Nanobody recognition of a DUF4286 family protein

The target was a DUF4286 family protein from Chloroflexota.

Target sequence: MAKWLLLVHTECTDPAREAEFNQWYDKTHLPDVLETPGFVRAIRYVNTDPEAVPGKFLAAYEIETEDIERTMATLRERLAKLKEAGRYSDLLVRVSWAVYREISSLTG

Starting nanobody, numbered sequentially along the chain: QVQLQESGGGLVQAGGSLRLSCAVSGIIFSDYAMYWYRQAPGKQRELVAIIGDMGGTGYADSAKGRFTISRDNTKNTVYLQMDNLKPEDTAVYYCNARFNRGDYWGQGTQVTVSS

Modelled complex:
Amino acid sequence: MAKWLLLVHTECTDPAREAEFNQWYDKTHLPDVLETPGFVRAIRYVNTDPEAVPGKFLAAYEIETEDIERTMATLRERLAKLKEAGRYSDLLVRVSWAVYREISSLTG
Amino acid sequence: QVQLQESGGGLVQAGGSLRLSCAVSGIIFSDYAMYWYRQAPGKQRELVAIIGDMGGTGYADSAKGRFTISRDNTKNTVYLQMDNLKPEDTAVYYCNARFNRGDYWGQGTQVTVSS
Repeated sequence: MAKWLLLVHTECTDPAREAEFNQWYDKTHLPDVLETPGFVRAIRYVNTDPEAVPGKFLAAYEIETEDIERTMATLRERLAKLKEAGRYSDLLVRVSWAVYREISSLTG
Repeated sequence: QVQLQESGGGLVQAGGSLRLSCAVSGIIFSDYAMYWYRQAPGKQRELVAIIGDMGGTGYADSAKGRFTISRDNTKNTVYLQMDNLKPEDTAVYYCNARFNRGDYWGQGTQVTVSS
């Protein structure tokens, strides 16, 4: 099974409402994304130097799939429906996202 | 070729209003978060307002309650409505579009608020 990583760098539009943004991300958005077939784990990080690399927050998704193009197309369709259903925060800014294929690993 | 063109700046008396526009071409506008920044002489460029690709908004403390950012994805345009202007709002205002590797800036439009 091929393994992949989707990295989504994000920011909150209102620094005073960051706790609300993170609660929505953690309690609503991550579970919604993880329902996508092939998505197996999500981890969120805060960027300790957003001046060097844009995006104060990072969502990292581990994906296992034989067909990454179909998996990502399914995700995009699901995200569009989630937006229409009012399940997105008005605080979200997507700074960037990119998909990586795992080529090696080592467990320590 | 990506272009961001600001307009609507000018000279206005304190207490007055201006509406800035930024017309964008060369990108899929609906994917981009849009930003207004300003830079006064001798100062660092500062964020004024954000409108995300999802339509959510955020404002710097100096702008809250006075400025409103909006976007019209059918016209590929972002706006900044500025009300109750103060002399300290005098600056060059820049629009900025960001998504993935895209980080595009306009040339800026001057806003001058006289006392």

All structures and changes in binding described here were computed, and none was measured.

1. The first step was p.Asn100Gln, in the binder's CDR3. Asn100 had paired backbone to backbone with target Val95, rested against Ser96 and hydrogen-bonded to the Trp97 backbone. The predicted affinity far exceeded that of the starting design, and the variant became the baseline. Gln100 kept these contacts and also packed against Trp97, so its extra methylene probably improved the fit along this strand. Binder Phe99 exchanged target Trp97 for Arg94, and binder Met54 gained target Asp90.

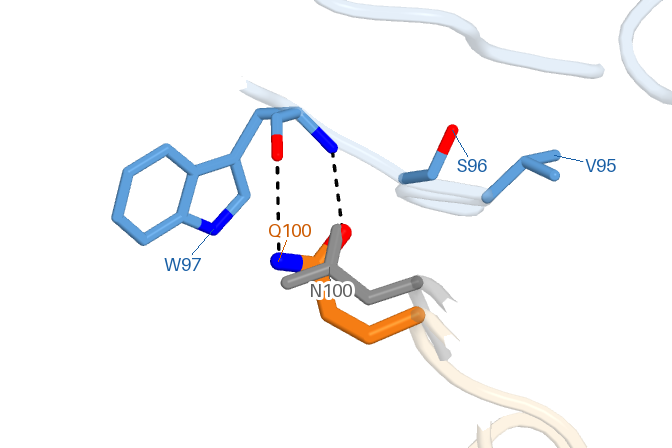
Replacement p.Asn100Gln beside target Val95, Ser96 and Trp97, with the old side chain gray, the new one orange and target residues blue. Only one of the repeated predictions is pictured each time, with dashes for its possible hydrogen bonds; the text follows the consensus of the predictions, so the two can differ.

2. In CDR2, p.Gly52Ser/p.Asp53Thr/p.Met54Lys altered a glycine grazing target Thr13 and Val93, an aspartate salt-bridged to Arg94, and a methionine lying against Lys83, Tyr88, Asp90 and Leu92. The replacements made predicted binding much weaker. No reliable pose emerged; losing the charge pair and bringing a lysine toward target Lys83 were both possible causes.

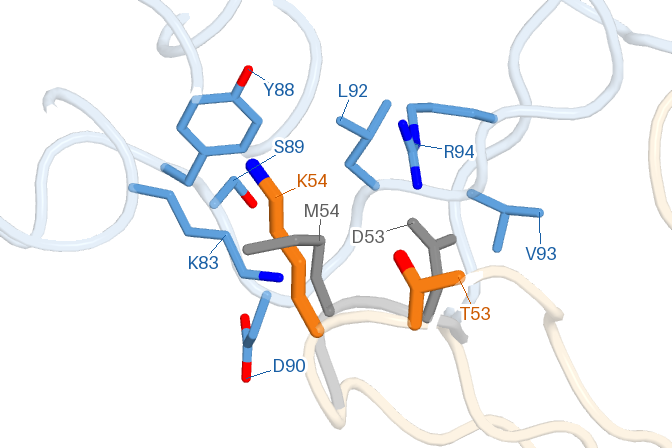
Replacements p.Asp53Thr/p.Met54Lys, overlaid on the baseline pose near target Lys83, Tyr88 and Arg94.

3. Next came p.Ile50Val/p.Gly52Arg/p.Gly58Pro. Ile50 had packed against target Thr13, which both glycines brushed. The result was a steep decline in predicted binding, with no dependable placement of the binder. Arginine's bulk or proline's rigidity may have disturbed CDR2.

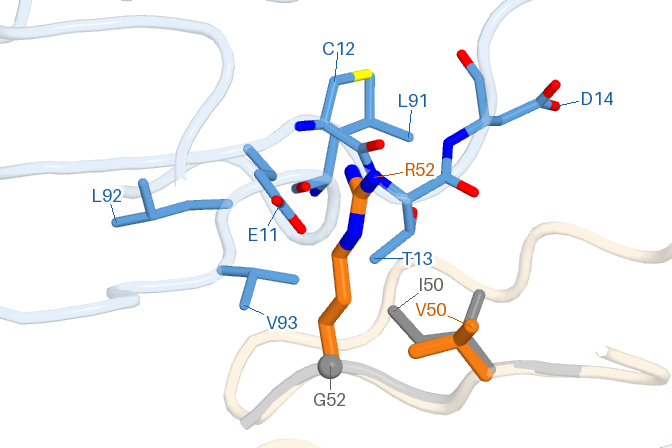
Replacements p.Ile50Val/p.Gly52Arg, overlaid on the baseline pose near target Thr13 and Val93.

4. The step p.Thr57His/p.Gly58His/p.Phe99Thr involved both loops. Thr57 had hydrogen-bonded to the backbone of target Thr13, Gly58 had skimmed that residue, and Phe99 had leaned on Arg94. Computed affinity trailed the baseline by a wide margin. The pose was uncertain, and loss of the aromatic ring was only one candidate explanation.

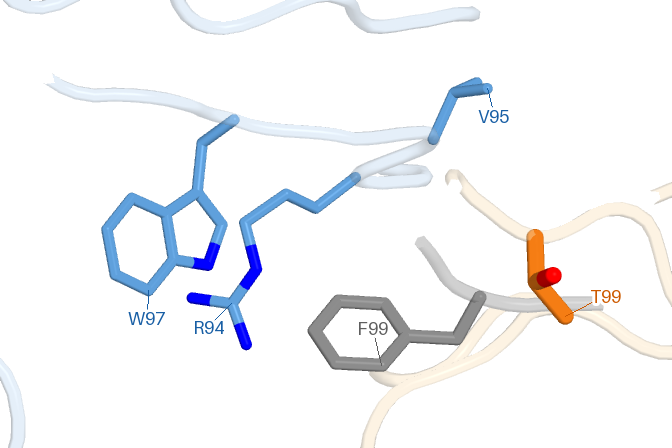
Replacement p.Phe99Thr beside target Arg94, Val95 and Trp97.

5. In CDR1, p.Tyr35Leu changed a residue in marginal contact with target Glu11 and Val93. It made modelled binding far weaker and left no credible pose. Such light contacts did not explain the loss, although the ring may have supported the binder's own loops.

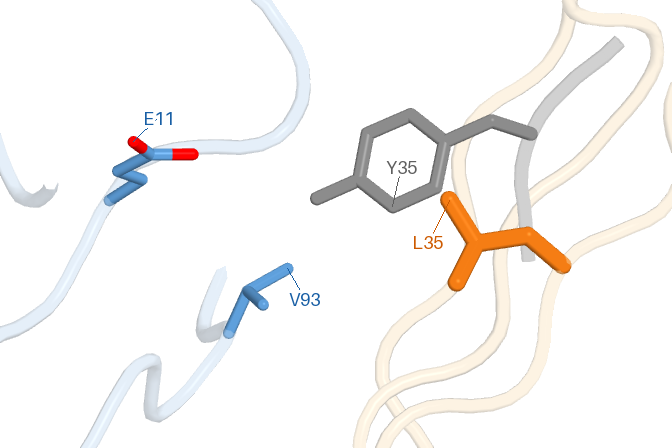
Replacement p.Tyr35Leu beside target Glu11 and Val93.

6. The combination p.Tyr35Met/p.Gly52Met/p.Asp53Glu changed the same tyrosine, the glycine near target Thr13 and Val93, and the partner of target Arg94. A sharp fall in predicted binding followed, and the complex could not be modelled with confidence. Keeping a negative charge at position 53 was evidently not enough in this company.

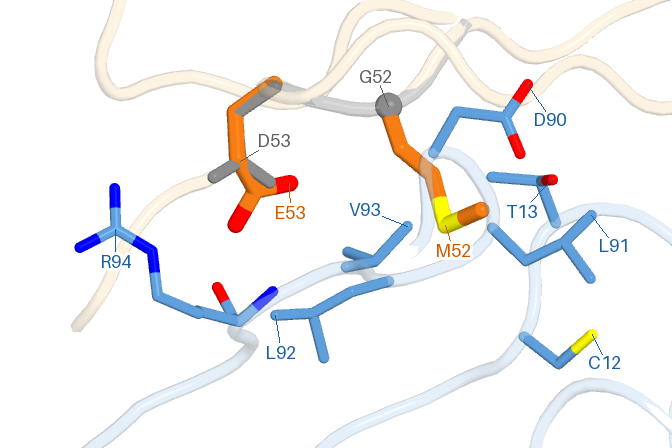
Replacements p.Gly52Met/p.Asp53Glu, overlaid on the baseline pose near target Thr13, Val93 and Arg94.

7. With p.Asp53Gln/p.Thr57His/p.Gly58Asn, the contacts at issue were the salt bridge to target Arg94, the hydrogen bond from Thr57 to the target Thr13 backbone, and Gly58's light touch on Thr13. Predicted affinity exceeded that of the baseline, and all three replacements were carried forward alongside Gln100. Gln53 packed against target Arg94 and hydrogen-bonded to its backbone. His57 only grazed Thr13, while Asn58 took over the bond to that residue's backbone and packed against target Asp14. Binder Phe99 also regained target Trp97. The two amides plausibly suited these exposed backbone groups, though no single replacement could be credited.

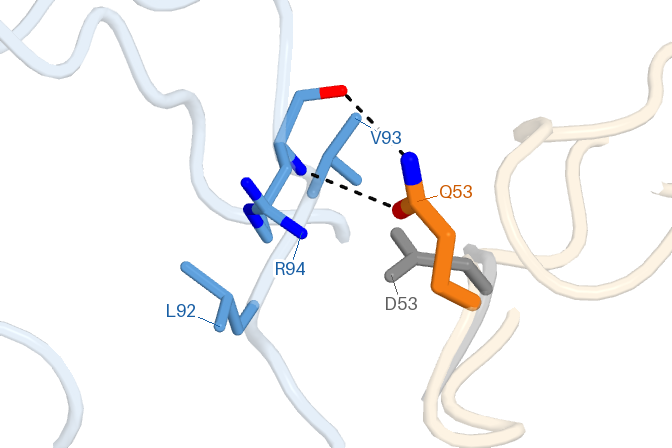
Replacement p.Asp53Gln beside target Leu92, Val93 and Arg94.

8. The following step was p.Gly52Thr/p.Phe99Asp/p.Gln100Ile. Gly52 had lain close to target Thr13, Leu92 and Val93, Phe99 had covered Arg94, Val95 and Trp97, and Gln100 had bonded along the same strand. The changes made predicted binding much weaker, with no trustworthy pose. Removing both the ring and the amide probably undermined the grip of CDR3, though Thr52 may have contributed.

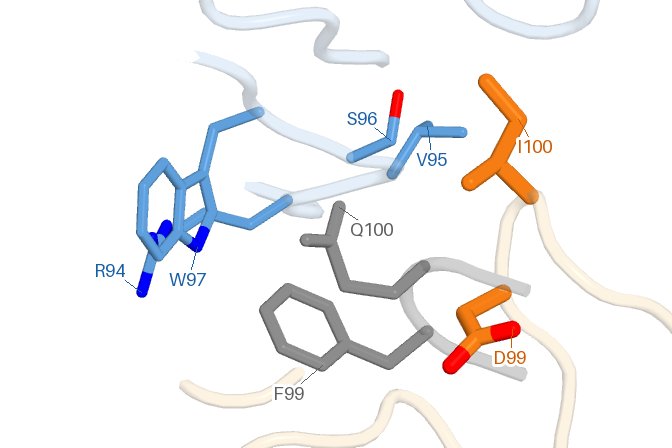
Replacements p.Phe99Asp/p.Gln100Ile, overlaid on the baseline pose along target Arg94 to Trp97.

9. On its own, p.Met54Lys replaced the side chain resting against target Lys83, Tyr88 and Asp90. It brought a large decline in predicted binding. Lys54 still packed against target Tyr88 and Asp90, and against Leu92 too, but its charge sat close to Lys83. Repulsion was the likely cost, in a site apparently better suited to a neutral chain.

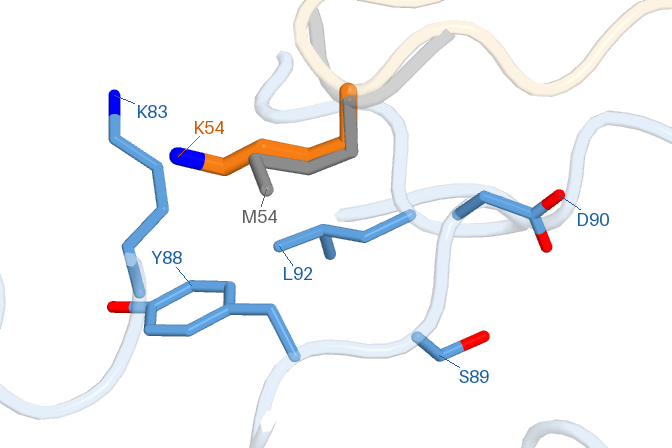
Replacement p.Met54Lys among target Lys83, Tyr88, Asp90 and Leu92.

10. In p.Met54Lys/p.Gly56Tyr/p.His57Glu, that replacement was joined by changes to Gly56, which had paired backbone to backbone with target Asp90, and His57, at the edge of target Thr13. Expected affinity fell far short of the baseline, and no convincing pose was found. Since Lys54 alone had been costly, little could be inferred about the other two.

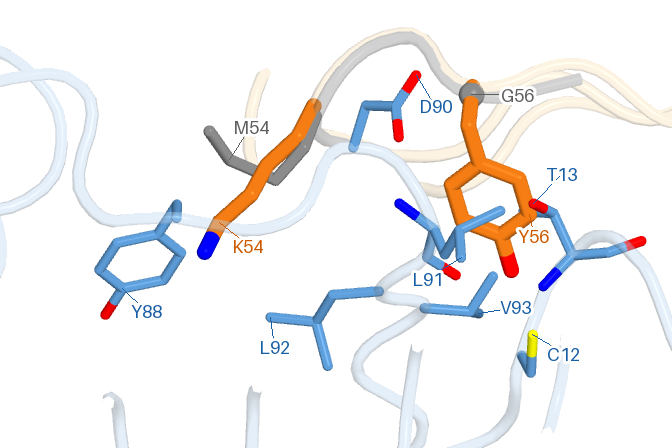
Replacements p.Met54Lys/p.Gly56Tyr, overlaid on the baseline pose near target Thr13, Tyr88 and Asp90.

11. The set p.Gly52Thr/p.Gly56Phe/p.Phe99Tyr altered the glycines beside target Val93 and Asp90, and the ring lying over target Arg94, Val95 and Trp97. It made computed binding far weaker and left the pose unresolved. Tyrosine preserved the ring, so the added bulk in CDR2 seemed the likelier cause, although this was not isolated.

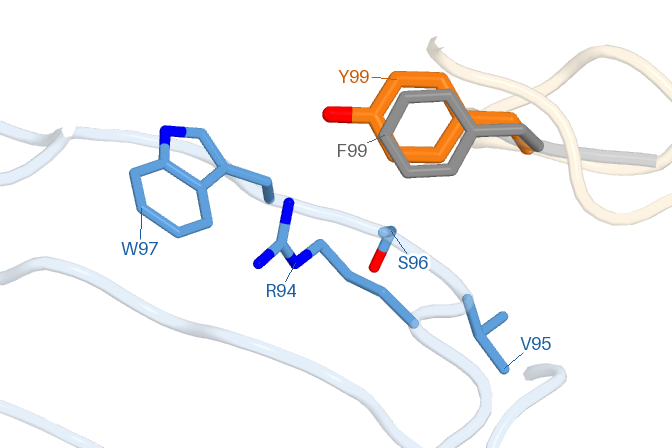
Replacement p.Phe99Tyr beside target Arg94 to Trp97.

12. The step p.Ala33Leu/p.Met54Lys/p.Asn58Trp changed a CDR1 alanine just reaching target Val93, the methionine beside target Tyr88, and the asparagine bonded to the target Thr13 backbone. Predicted binding dropped steeply, without a reliable pose. The two larger side chains may have caused crowding, but Lys54 could have accounted for the loss.

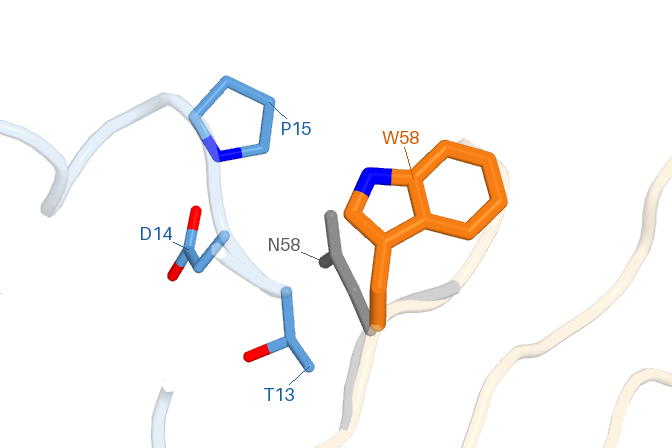
Replacement p.Asn58Trp, overlaid on the baseline pose near target Thr13, Asp14 and Pro15.

13. The replacement p.Gln53Asn shortened the side chain that had packed against target Arg94 and bonded to its backbone. The predicted affinity trailed far behind the baseline. Asn53 merely brushed target Leu92, Val93 and Arg94, and a new contact between binder Met54 and target Leu92 did not compensate. A neutral amide here apparently needed glutamine's reach.

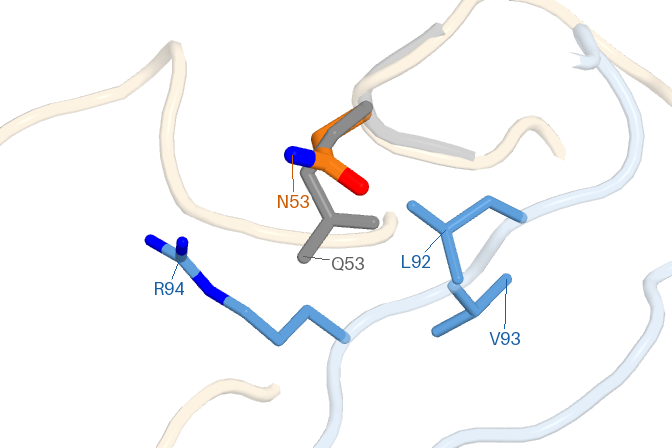
Replacement p.Gln53Asn beside target Leu92, Val93 and Arg94.

14. Taken singly, p.Gly52Arg put a long, charged side chain where glycine had scarcely met target Thr13, Leu92 and Val93. It made predicted binding much weaker, and no secure pose remained. The glycine's sparse contacts probably concealed a space too tight for arginine.

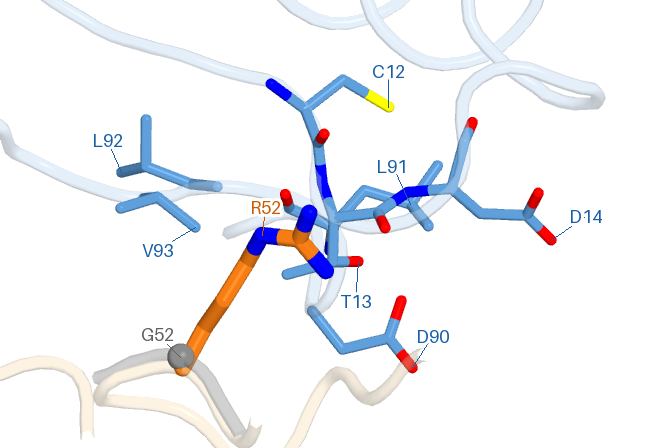
Replacement p.Gly52Arg, overlaid on the baseline pose near target Thr13, Leu92 and Val93.

15. Another CDR2 glycine, in faint contact with target Asp90, was changed by p.Gly55Leu. There was essentially no shift in predicted binding, and the baseline was retained. Leu55 touched Asp90 just as lightly, suggesting that its side chain pointed away from the target.

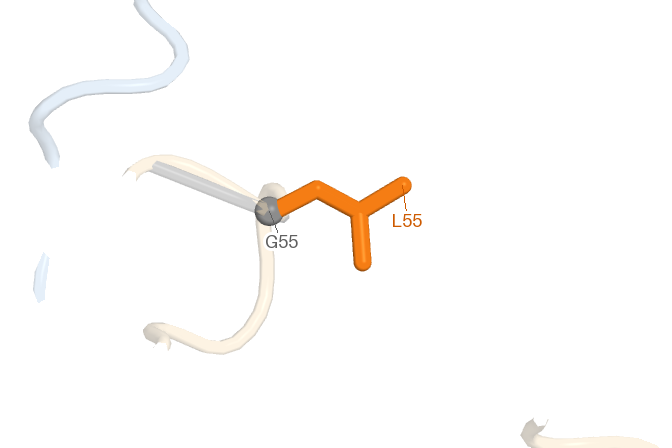
Replacement p.Gly55Leu, with no target residue near enough to be drawn.

16. With p.Gly52Pro, a compact ring replaced the glycine bordering target Thr13, Leu92 and Val93. Modelled affinity was far below that of the baseline. Pro52 packed against all three, but binder Met54 lost target Asp90 and binder Phe99 lost target Trp97. Filling the space seemed to displace contacts elsewhere, whether through bulk or backbone constraint.

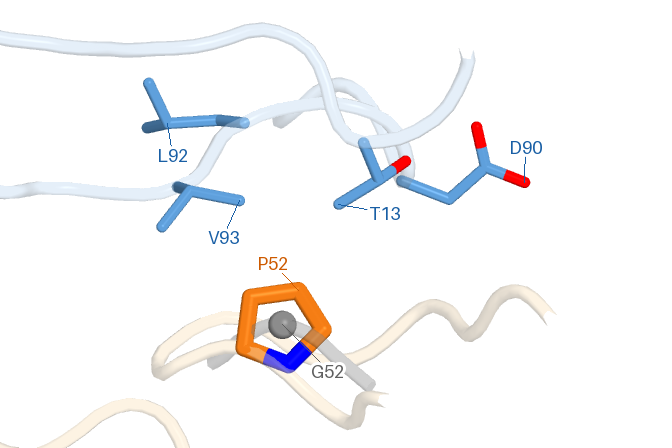
Replacement p.Gly52Pro among target Thr13, Asp90, Leu92 and Val93.

17. The replacement p.Asn58Leu removed the amide that had bonded to the target Thr13 backbone and packed against Asp14. It made predicted binding far weaker. Leu58 packed against target Asp14 and Pro15, but the hydrogen bond was gone. Nonpolar contact of similar bulk was apparently a poor substitute on this polar loop.

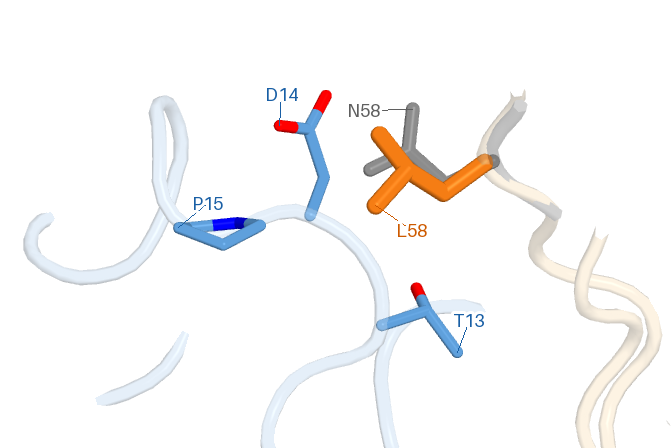
Replacement p.Asn58Leu beside target Thr13, Asp14 and Pro15.

18. In p.Gln53Thr/p.Met54Lys/p.Phe99Lys, the outgoing residues were the glutamine bonded to target Arg94, the methionine against Lys83 and Tyr88, and the ring spanning Arg94 to Trp97. A large decline in predicted binding resulted, with the pose left in doubt. Two lysines introduced near target Lys83 and Arg94 may have compounded the loss of glutamine's reach.

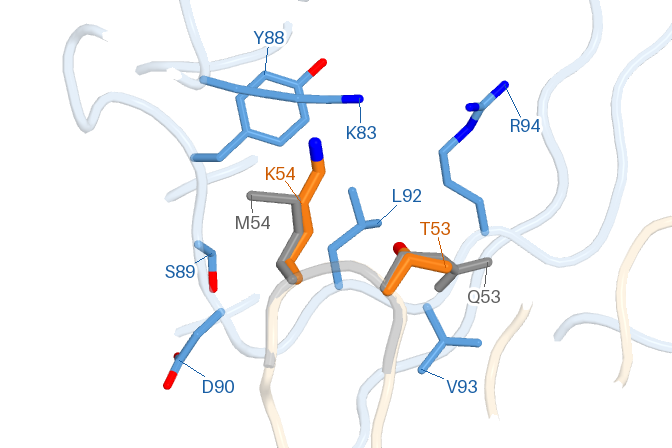
Replacements p.Gln53Thr/p.Met54Lys, overlaid on the baseline pose near target Lys83, Tyr88 and Arg94.

The best design was the baseline from step 7, carrying p.Asp53Gln/p.Thr57His/p.Gly58Asn/p.Asn100Gln. Its interface was modelled with confidence, and its predicted binding was far stronger than that of the starting nanobody.

Final sequence: QVQLQESGGGLVQAGGSLRLSCAVSGIIFSDYAMYWYRQAPGKQRELVAIIGQMGGHNYADSAKGRFTISRDNTKNTVYLQMDNLKPEDTAVYYCNARFQRGDYWGQGTQVTVSS

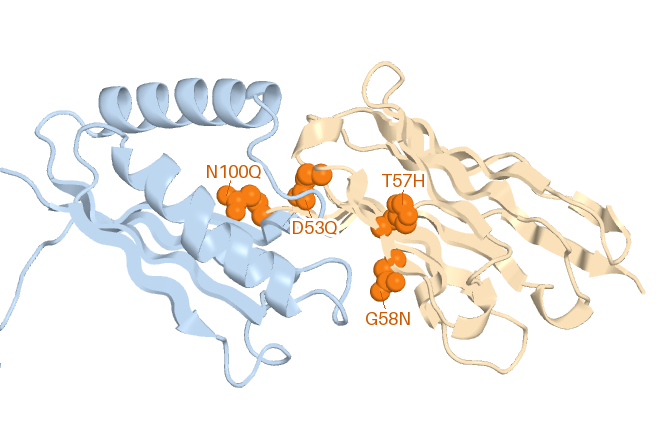
The final complex, with the target pale blue, the binder pale orange and the side chains that differ from the start as orange spheres.

The predictions favored a binder that reached this target's exposed backbone with neutral amides of suitable length: Gln100 for target Trp97, Gln53 for target Arg94 and Asn58 for target Thr13. Main-chain bonds from binder Gln100 to target Val95 and from binder Gly56 to target Asp90 completed the network. Packing came from an uncharged Met54 against target Lys83, Tyr88 and Asp90, and from Phe99 over target Arg94, Val95 and Trp97, although neither Phe99 nor Gly56 was varied alone.

The predictions also favored keeping the binder's Gly52 and Tyr35 despite their slight contacts, whereas position 55 accepted leucine without benefit. They argued against a positive charge at binder position 54, a shortened amide at 53 or 100, and a nonpolar substitute for the amide at 58.